# Fitting a helical minibinder to a MaoC-like domain

How does a helix grip a surface made largely of loops? This site on a bacterial MaoC-like domain-containing protein mixes greasy side chains with glutamates and exposed backbone, so a binder must cover nonpolar patches without stranding the polar groups beside them.

The target sequence: MNAFSELMGVELGPTSWLDVTQERIDAFAAATEDPQWIHTDPERAAGGPFGTTIAHGFLTLSLCVPMLYELMLPGGGMVVNYGVNKVRFPAPVPSGSRIRGRFRVMSAEGTDTGTRVTIEAVIEREGVEKPVCVAELAVLSVS

The starting 94-residue minibinder: SKVVEELLLRAAQLILEILGRNKGNKKAIKKARKLIKEIGKDPMKVAKRLKNIAEKFLEKNKGKDSSDVREMRRIARFLRIMIKVLEKKQREQQ

Predicted starting complex, target first:
């Protein structure tokens, strides 16, 4: 069952606010072997260019996944990431921030195994007008 | 459309599963079962009434963080989206 073809041109979201904690940042740093001090060392980051630790850009991008699942029916099939056509990180995500997403289905093309979907994503940070991530996601929806 | 009808049926079935796992929902279960029969006739009405059932469950369980509450919240949000889709389709036919 494929909802995406019915969602063409409909703006989805905003999702619930999601906390970007230092614990979450540290877990991502460990998993990706990117423990750079701007992400993982609050004492040093306090004197750094951002005044605090910040999330990895790719952590912010990765959090689109739970945001998209928030907008789907439970058990509604499998969504497989198969690409990112483009992404920008216009503003940083300081530790302790709350973020949420707005999405728009740009294309949905049926295939033998599922639906190929392109989704525009804009991730915003609470209290800040400039987005923290702007992306075009490419996913395969398998029922 | 047939896709919308299938999505509403799935939402109704998920609602029934959640209501059945939780006490005090006999009236809501009866309503949801009746609505399933009406999906093909009036999908807008069905979507709105299923949304109301889901929202009442969420209000009764306010502050609770269970898998059933999280799932029902997703269903309610999905039904709001489906109502927007159906409203858009209705406007395009005028």
């Amino acid at each position: 069952m494929n909802a995406f073809s019915e969602l063409m041109g409909v703006e989805l979201g905003p999702t619930s606010w999601l906390d970007v904690t230092q614990e979450r940042i540290d877990a991502f740093a460990a998993a990706t072997e990117d423990p750079q001090w701007i992400h993982t060392d609050p004492e040093r980051a306090a004197g750094g260019p951002f005044g605090t630790t910040i999330a990895h850009g790719f952590l912010t991008l990765s959090l689109c996944v739970p945001m998209l699942y928030e907008l789907m029916l439970p058990g509604g099939g499998m969504v497989v990431n198969y690409g990112v056509n483009k992404v920008r990180f216009p503003a940083p995500v300081p530790s302790g921030s709350r973020i949420r997403g707005r999405f728009r289905v740009m294309s949905a093309e049926g295939t033998d195994t599922g639906t190929r979907v392109t989704i525009e994503a804009v991730i915003e940070r609470e209290g800040v007008e400039k987005p923290v991530c702007v992306a075009e996601l490419a996913v395969l929806s398998v029922s | 459309s047939k896709v919308v009808e299938e999505l509403l049926l799935r939402a109704a079935q998920l609602i029934l599963e959640i209501l059945g796992r939780n006490k005090g929902n006999k009236k809501a279960i009866k309503k949801a079962r009746k609505l399933i029969k009406e999906i093909g006739k009036d999908p807008m009405k069905v979507a709105k009434r299923l949304k109301n059932i889901a929202e009442k469950f969420l209000e009764k369980n306010k502050g609770k963080d269970s898998s059933d509450v999280r799932e029902m919240r997703r269903i309610a949000r999905f039904l709001r989206i489906m109502i927007k889709v159906l409203e858009k389709k209705q406007r395009e036919q005028q």

Every structure here, and every verdict on whether binding rises, falls or holds, is computed rather than measured. Each step alters the incumbent, the best design so far, and is compared with it.

## Where helices 1 and 4 meet the target

On helix 1, the binder's Leu14 rests against the target's Leu73. Would L14A make binding worse or better? Far worse, the prediction says. No reliable pose emerges, probably because alanine is too short to cover the target's leucine.

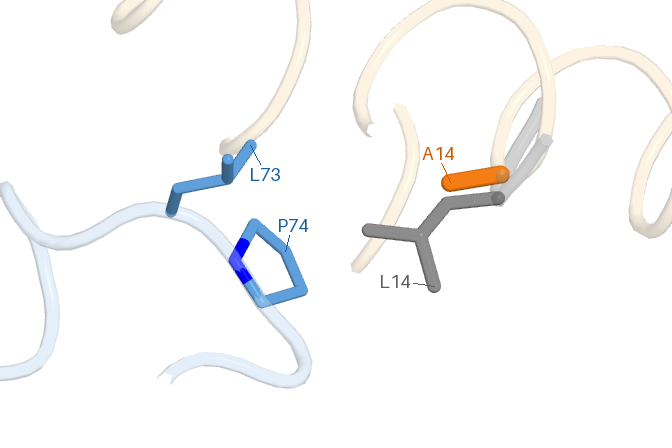
L14A beside the target's Leu73 and Pro74, with the old side chain gray, the new one orange and target residues blue. Dashes in these pictures mark polar contacts in a single prediction; the text goes by what most predictions agree on, which may be fewer bonds.

On helix 4, the binder's Arg74 hydrogen-bonds to the backbone of target Tyr69 and Met72 and touches Pro74, while binder Ile81 contacts target Leu12. What's the verdict on R74N with I81N? Much weaker predicted binding. The model cannot place the binder confidently, and the blame cannot be divided between the substitutions.

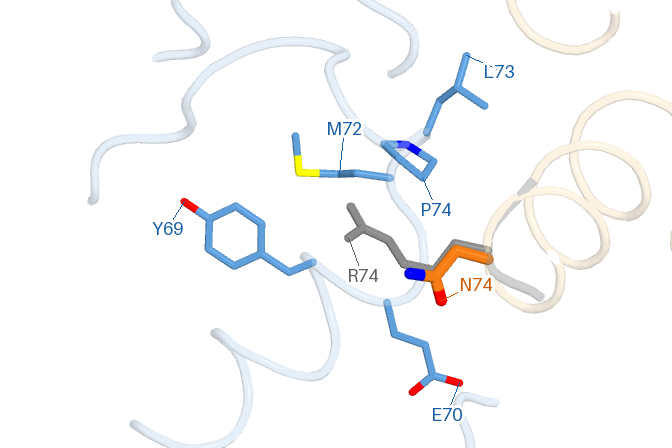
R74N with the target's Tyr69, Glu70, Met72, Leu73 and Pro74.

Is binding worse or better with I81G alone, which removes the side chain facing target Leu12? Far worse, as modelled, again without a dependable pose. Glycine offers no nonpolar bulk and may also loosen the helix.

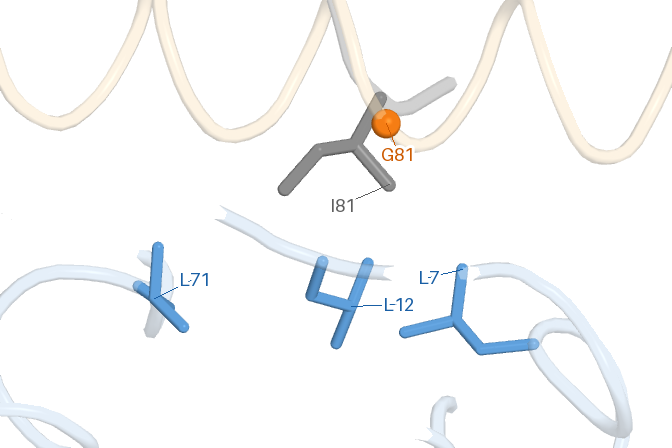
I81G near the target's Leu7, Leu12 and Leu71.

The binder's Arg77 forms a salt bridge with target Glu70, hydrogen-bonds to the Pro14 backbone and touches Thr15 and Leu71. How would R77N change engagement? It greatly strengthens predicted engagement, and this design becomes the incumbent. Asn77 hydrogen-bonds to the Glu70 backbone, and binder Lys88 now reaches target Gly9. A compact side chain may let the helix seat better, outweighing the lost salt bridge.

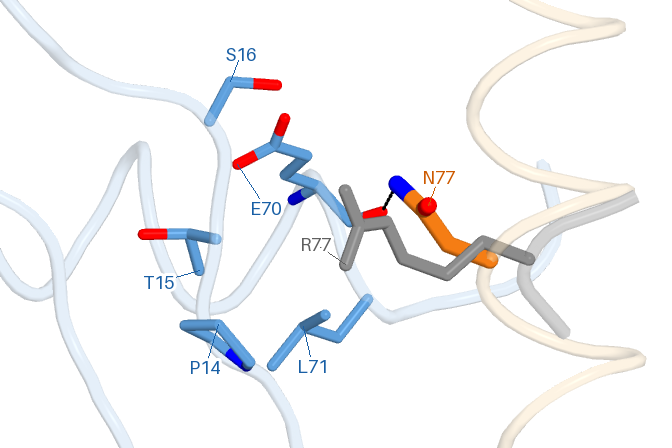
R77N among the target's Pro14, Thr15, Ser16, Glu70 and Leu71.

## Around the target's Leu73 and Pro74

The binder's Arg10 lies against target Met1 and Leu73. Is the charge reversal R10E tolerated? Yes, with predicted affinity about unchanged, so the incumbent stays. Glu10 lets go of Met1 but still meets Leu73, suggesting that the side chain's carbon stem matters more than its charge.

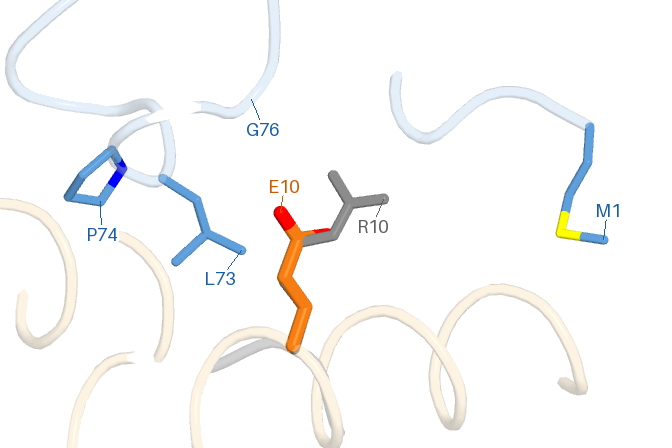
R10E with the target's Met1, Leu73, Pro74 and Gly76.

The binder's Phe78 also leans on target Leu73. Does F78V make a better binder? Yes, by prediction, and it is carried forward. Val78 contacts both Met72 and Leu73, though binder Val4 leaves target Glu6 and binder Lys88 leaves Gly9. The smaller hydrophobic group probably fits this stretch of loop more comfortably than a ring.

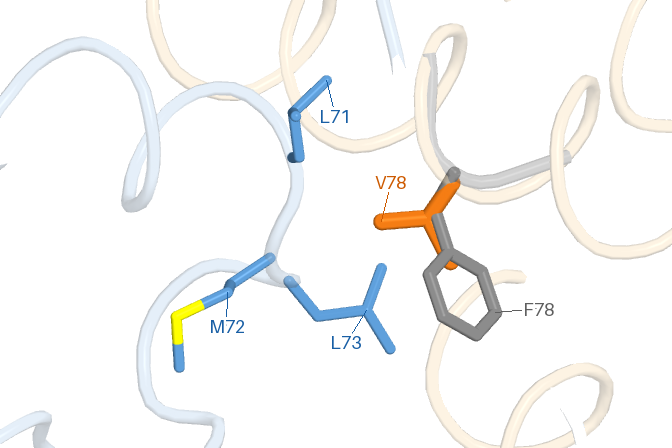
F78V against the target's Leu71, Met72 and Leu73.

The binder's Glu71 sits on target Pro74, and its Arg73 only grazes target Ser16. Would E71I with R73H help or hurt? Neither, in the model, and the pair is set aside. Ile71 keeps the proline contact, His73 finds no stable partner, and binder Arg74 and Ile75 lose some contacts. Either the substitutions matter little or their effects cancel.

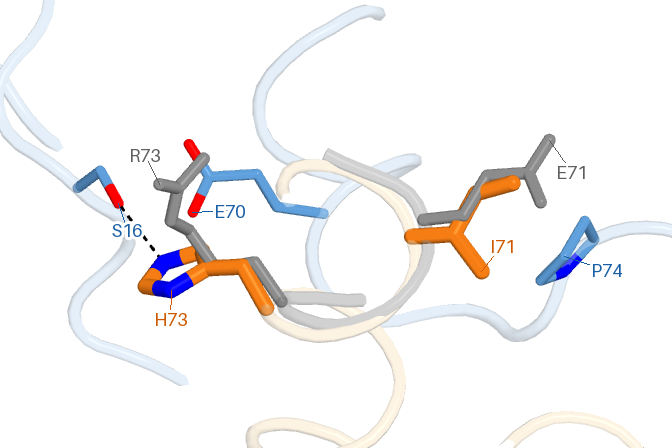
E71I and R73H with the target's Ser16, Glu70 and Pro74.

The binder's Leu7 now just brushes target Leu73, while its Glu71 still meets Pro74. What's the verdict on L7Q with E71D? Favorable: predicted binding is stronger, and both join the incumbent. Each new residue touches what its predecessor did. Binder Lys88 regains target Gly9, while binder Arg74 loses its packing on Tyr69 and Ile75 on Pro74. These contacts don't explain the gain, and neither substitution can claim it alone.

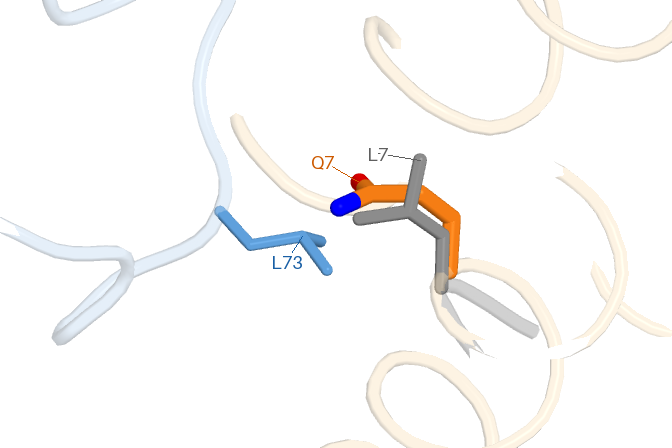
L7Q beside the target's Leu73.

The binder's Ala11 is tucked against target Leu73. Is binding worse or better with A11K? The prediction is far worse. The binder adopts a different pose, with Lys11 hydrogen-bonding to the backbone of target Gly13. A long, charged side chain apparently cannot fit where the methyl group sat.

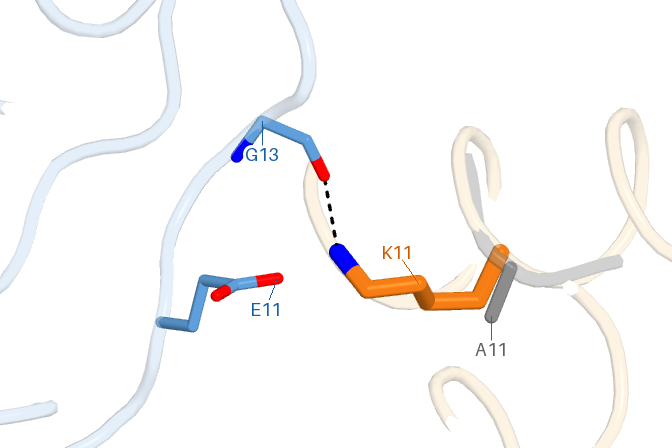
A11K with the target's Glu11 and Gly13, the old binder laid onto the new pose.

## Along helix 4

The binder's Lys84 touches target Val10 and hydrogen-bonds to the Glu11 backbone. How would K84R change engagement? Predicted engagement stays about level, and lysine is retained. Arg84 keeps those contacts and adds a hydrogen bond to the Gly13 backbone, to no evident benefit. Either long, basic residue seems to serve.

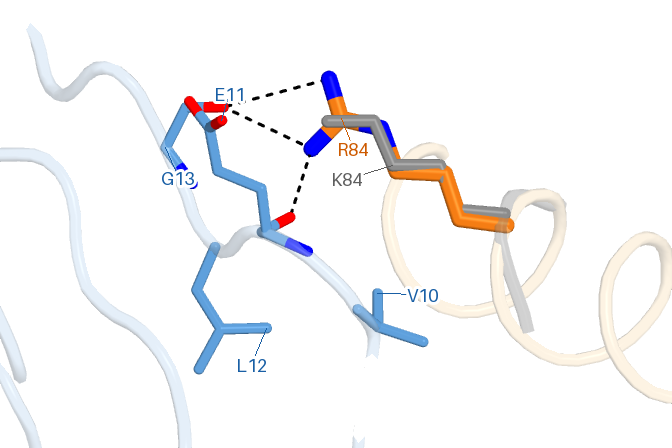
K84R along the target's Val10, Glu11, Leu12 and Gly13.

The binder's Asn77 bonds to the backbone of target Glu70 and rests on Leu71. Is N77W tolerated? No, predicted affinity falls steeply. Trp77 spreads over target Gly13, Pro14 and Leu71, but the hydrogen bond disappears, as does binder Lys88's contact with Gly9. Like arginine, tryptophan may simply be too large here.

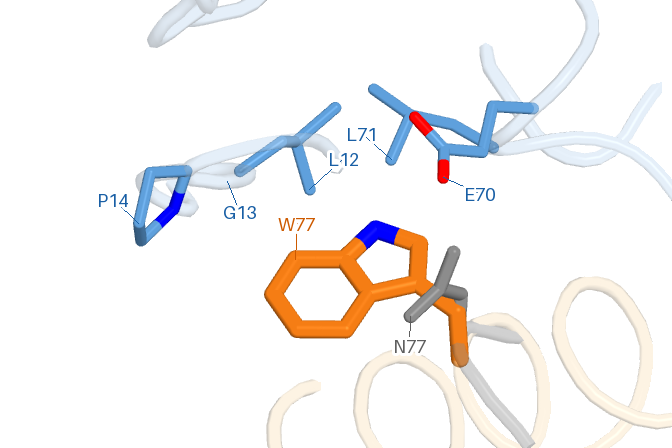
N77W with the target's Leu12, Gly13, Pro14, Glu70 and Leu71.

The binder's Asp71 contacts target Pro74, and its Val85 skims target Glu6, Leu7 and Val10. Does D71F with V85K make a better binder? No, a much worse one, as computed. Phe71 stays on the proline. Lys85 forms a salt bridge with Glu6, but binder Lys89 loses its own, and binder Lys84 and Lys88 lose their links to the Glu11 backbone and Gly9. The new lysine may disturb its neighbors, though the phenylalanine could also be responsible.

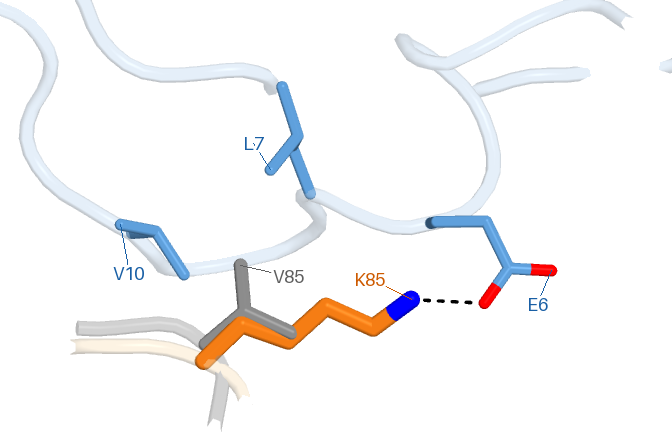
V85K near the target's Glu6, Leu7 and Val10.

Would K84F, replacing the binder lysine that meets target Val10 and the Glu11 backbone, make binding worse or better? Worse, in the model. Phe84 still covers Val10, but the hydrogen bond is gone and binder Lys88 slips off Gly9. Since arginine is tolerated, the position probably needs a hydrogen-bond donor.

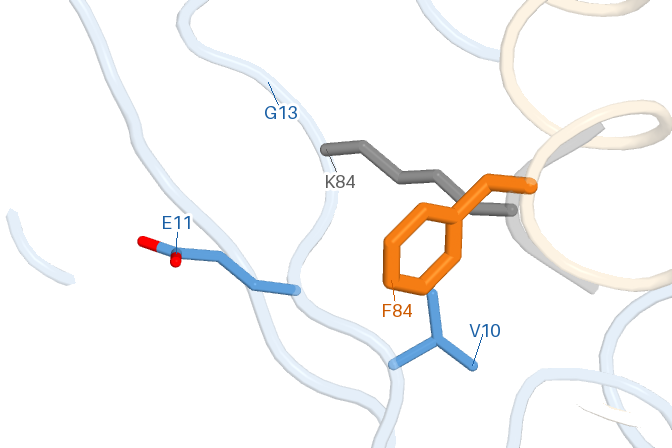
K84F with the target's Val10, Glu11 and Gly13.

## Both helices at the Met72–Pro74 loop

What's the verdict on A11I, which enlarges the binder alanine facing target Leu73? Unfavorable: weaker predicted binding. Ile11 still touches Leu73, but binder Arg10 and Ile75 no longer do, and binder Val3 leaves target Glu6. Together with the lysine result, this suggests that space is tight even for a nonpolar residue.

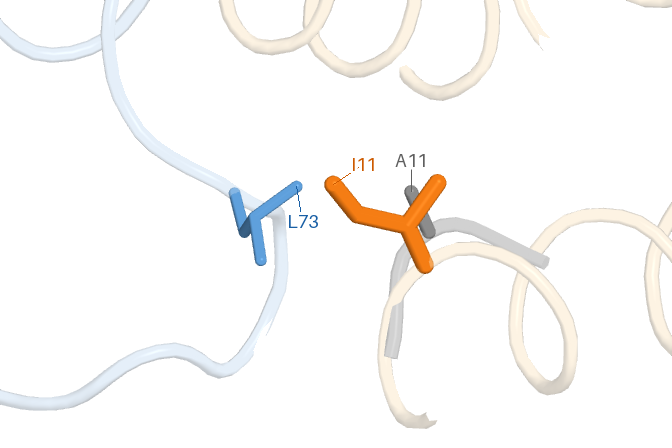
A11I against the target's Leu73.

The binder's Leu14 now covers both target Leu73 and Pro74. Is binding worse or better with L14R? Worse, by prediction. Arg14 only grazes the proline, and binder Arg10 loses Leu73, although binder Ile75 gains Pro74. With alanine also faring poorly, this position seems to need nonpolar bulk.

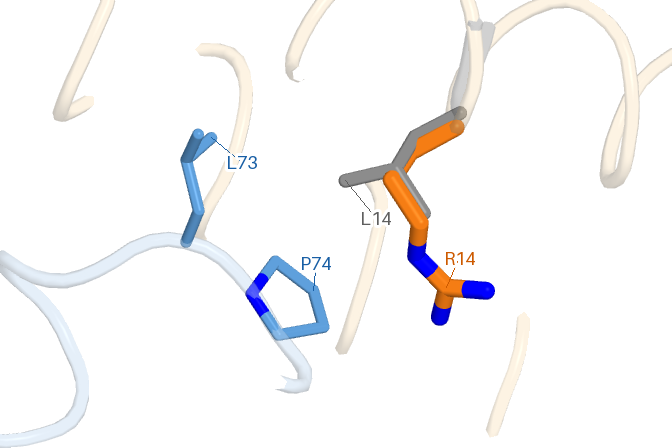
L14R beside the target's Leu73 and Pro74.

The binder's Arg74 hydrogen-bonds to the backbone of target Tyr69, Met72 and Leu73, and lies against Glu70 and Pro74. How would R74W change engagement? It sharply weakens predicted engagement. Trp74 contacts Glu70, Leu73 and Pro74 but bonds only to the Glu70 backbone. The start of helix 1 gains contacts, while binder Leu14 and Asp71 leave Pro74 and Ile75 leaves Leu73. An indole probably cannot replace a guanidinium group that reaches several carbonyls at once.

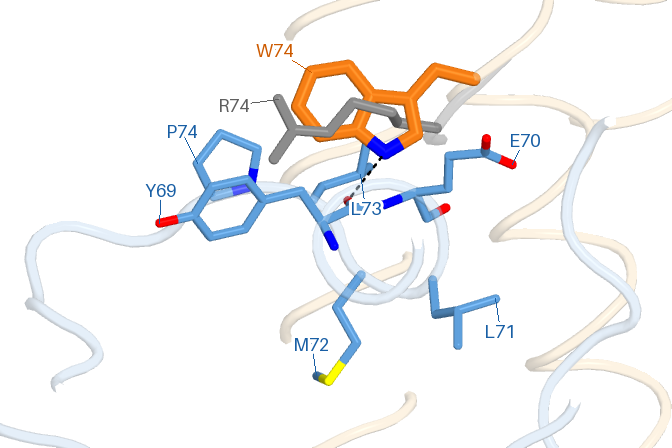
R74W among the target's Tyr69, Glu70, Leu71, Met72, Leu73 and Pro74.

## What this target wants

The best design carries L7Q, E71D, R77N and F78V. It is predicted to bind far better than the starting design, with a confidently modelled interface.

Its sequence: SKVVEEQLLRAAQLILEILGRNKGNKKAIKKARKLIKEIGKDPMKVAKRLKNIAEKFLEKNKGKDSSDVRDMRRIANVLRIMIKVLEKKQREQQ

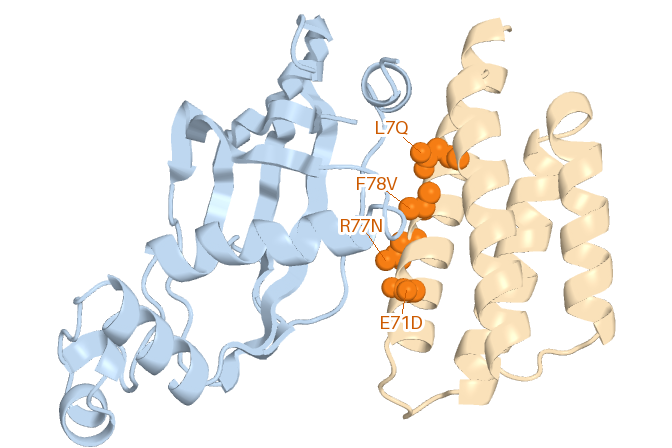
The whole final complex, with the target pale blue, the binder pale orange and side chains that differ from the start as orange spheres.

The predictions favor a close nonpolar fit around the target's Leu73, supplied by a small binder Ala11, a larger Leu14, Ile75 and a compact Val78. Nearby, binder Ile81 covers target Leu12 and Leu71.

They also favor side chains that hydrogen-bond to the target's backbone: arginine at binder position 74, a short asparagine at 77, and lysine or arginine at 84. Binder Lys88 and Lys89 extend the interface to the target's Met8 backbone and Glu6, though neither was varied. Position 10 tolerates a charge reversal, and Gln7 and Asp71 are supported only as a pair.

The predictions argue against enlarging binder position 11, shrinking or charging 14, stripping the side chain from 81, and putting aromatic rings at 74, 77, 78 or 84. On this surface, fit appears to matter more than an extra contact or salt bridge.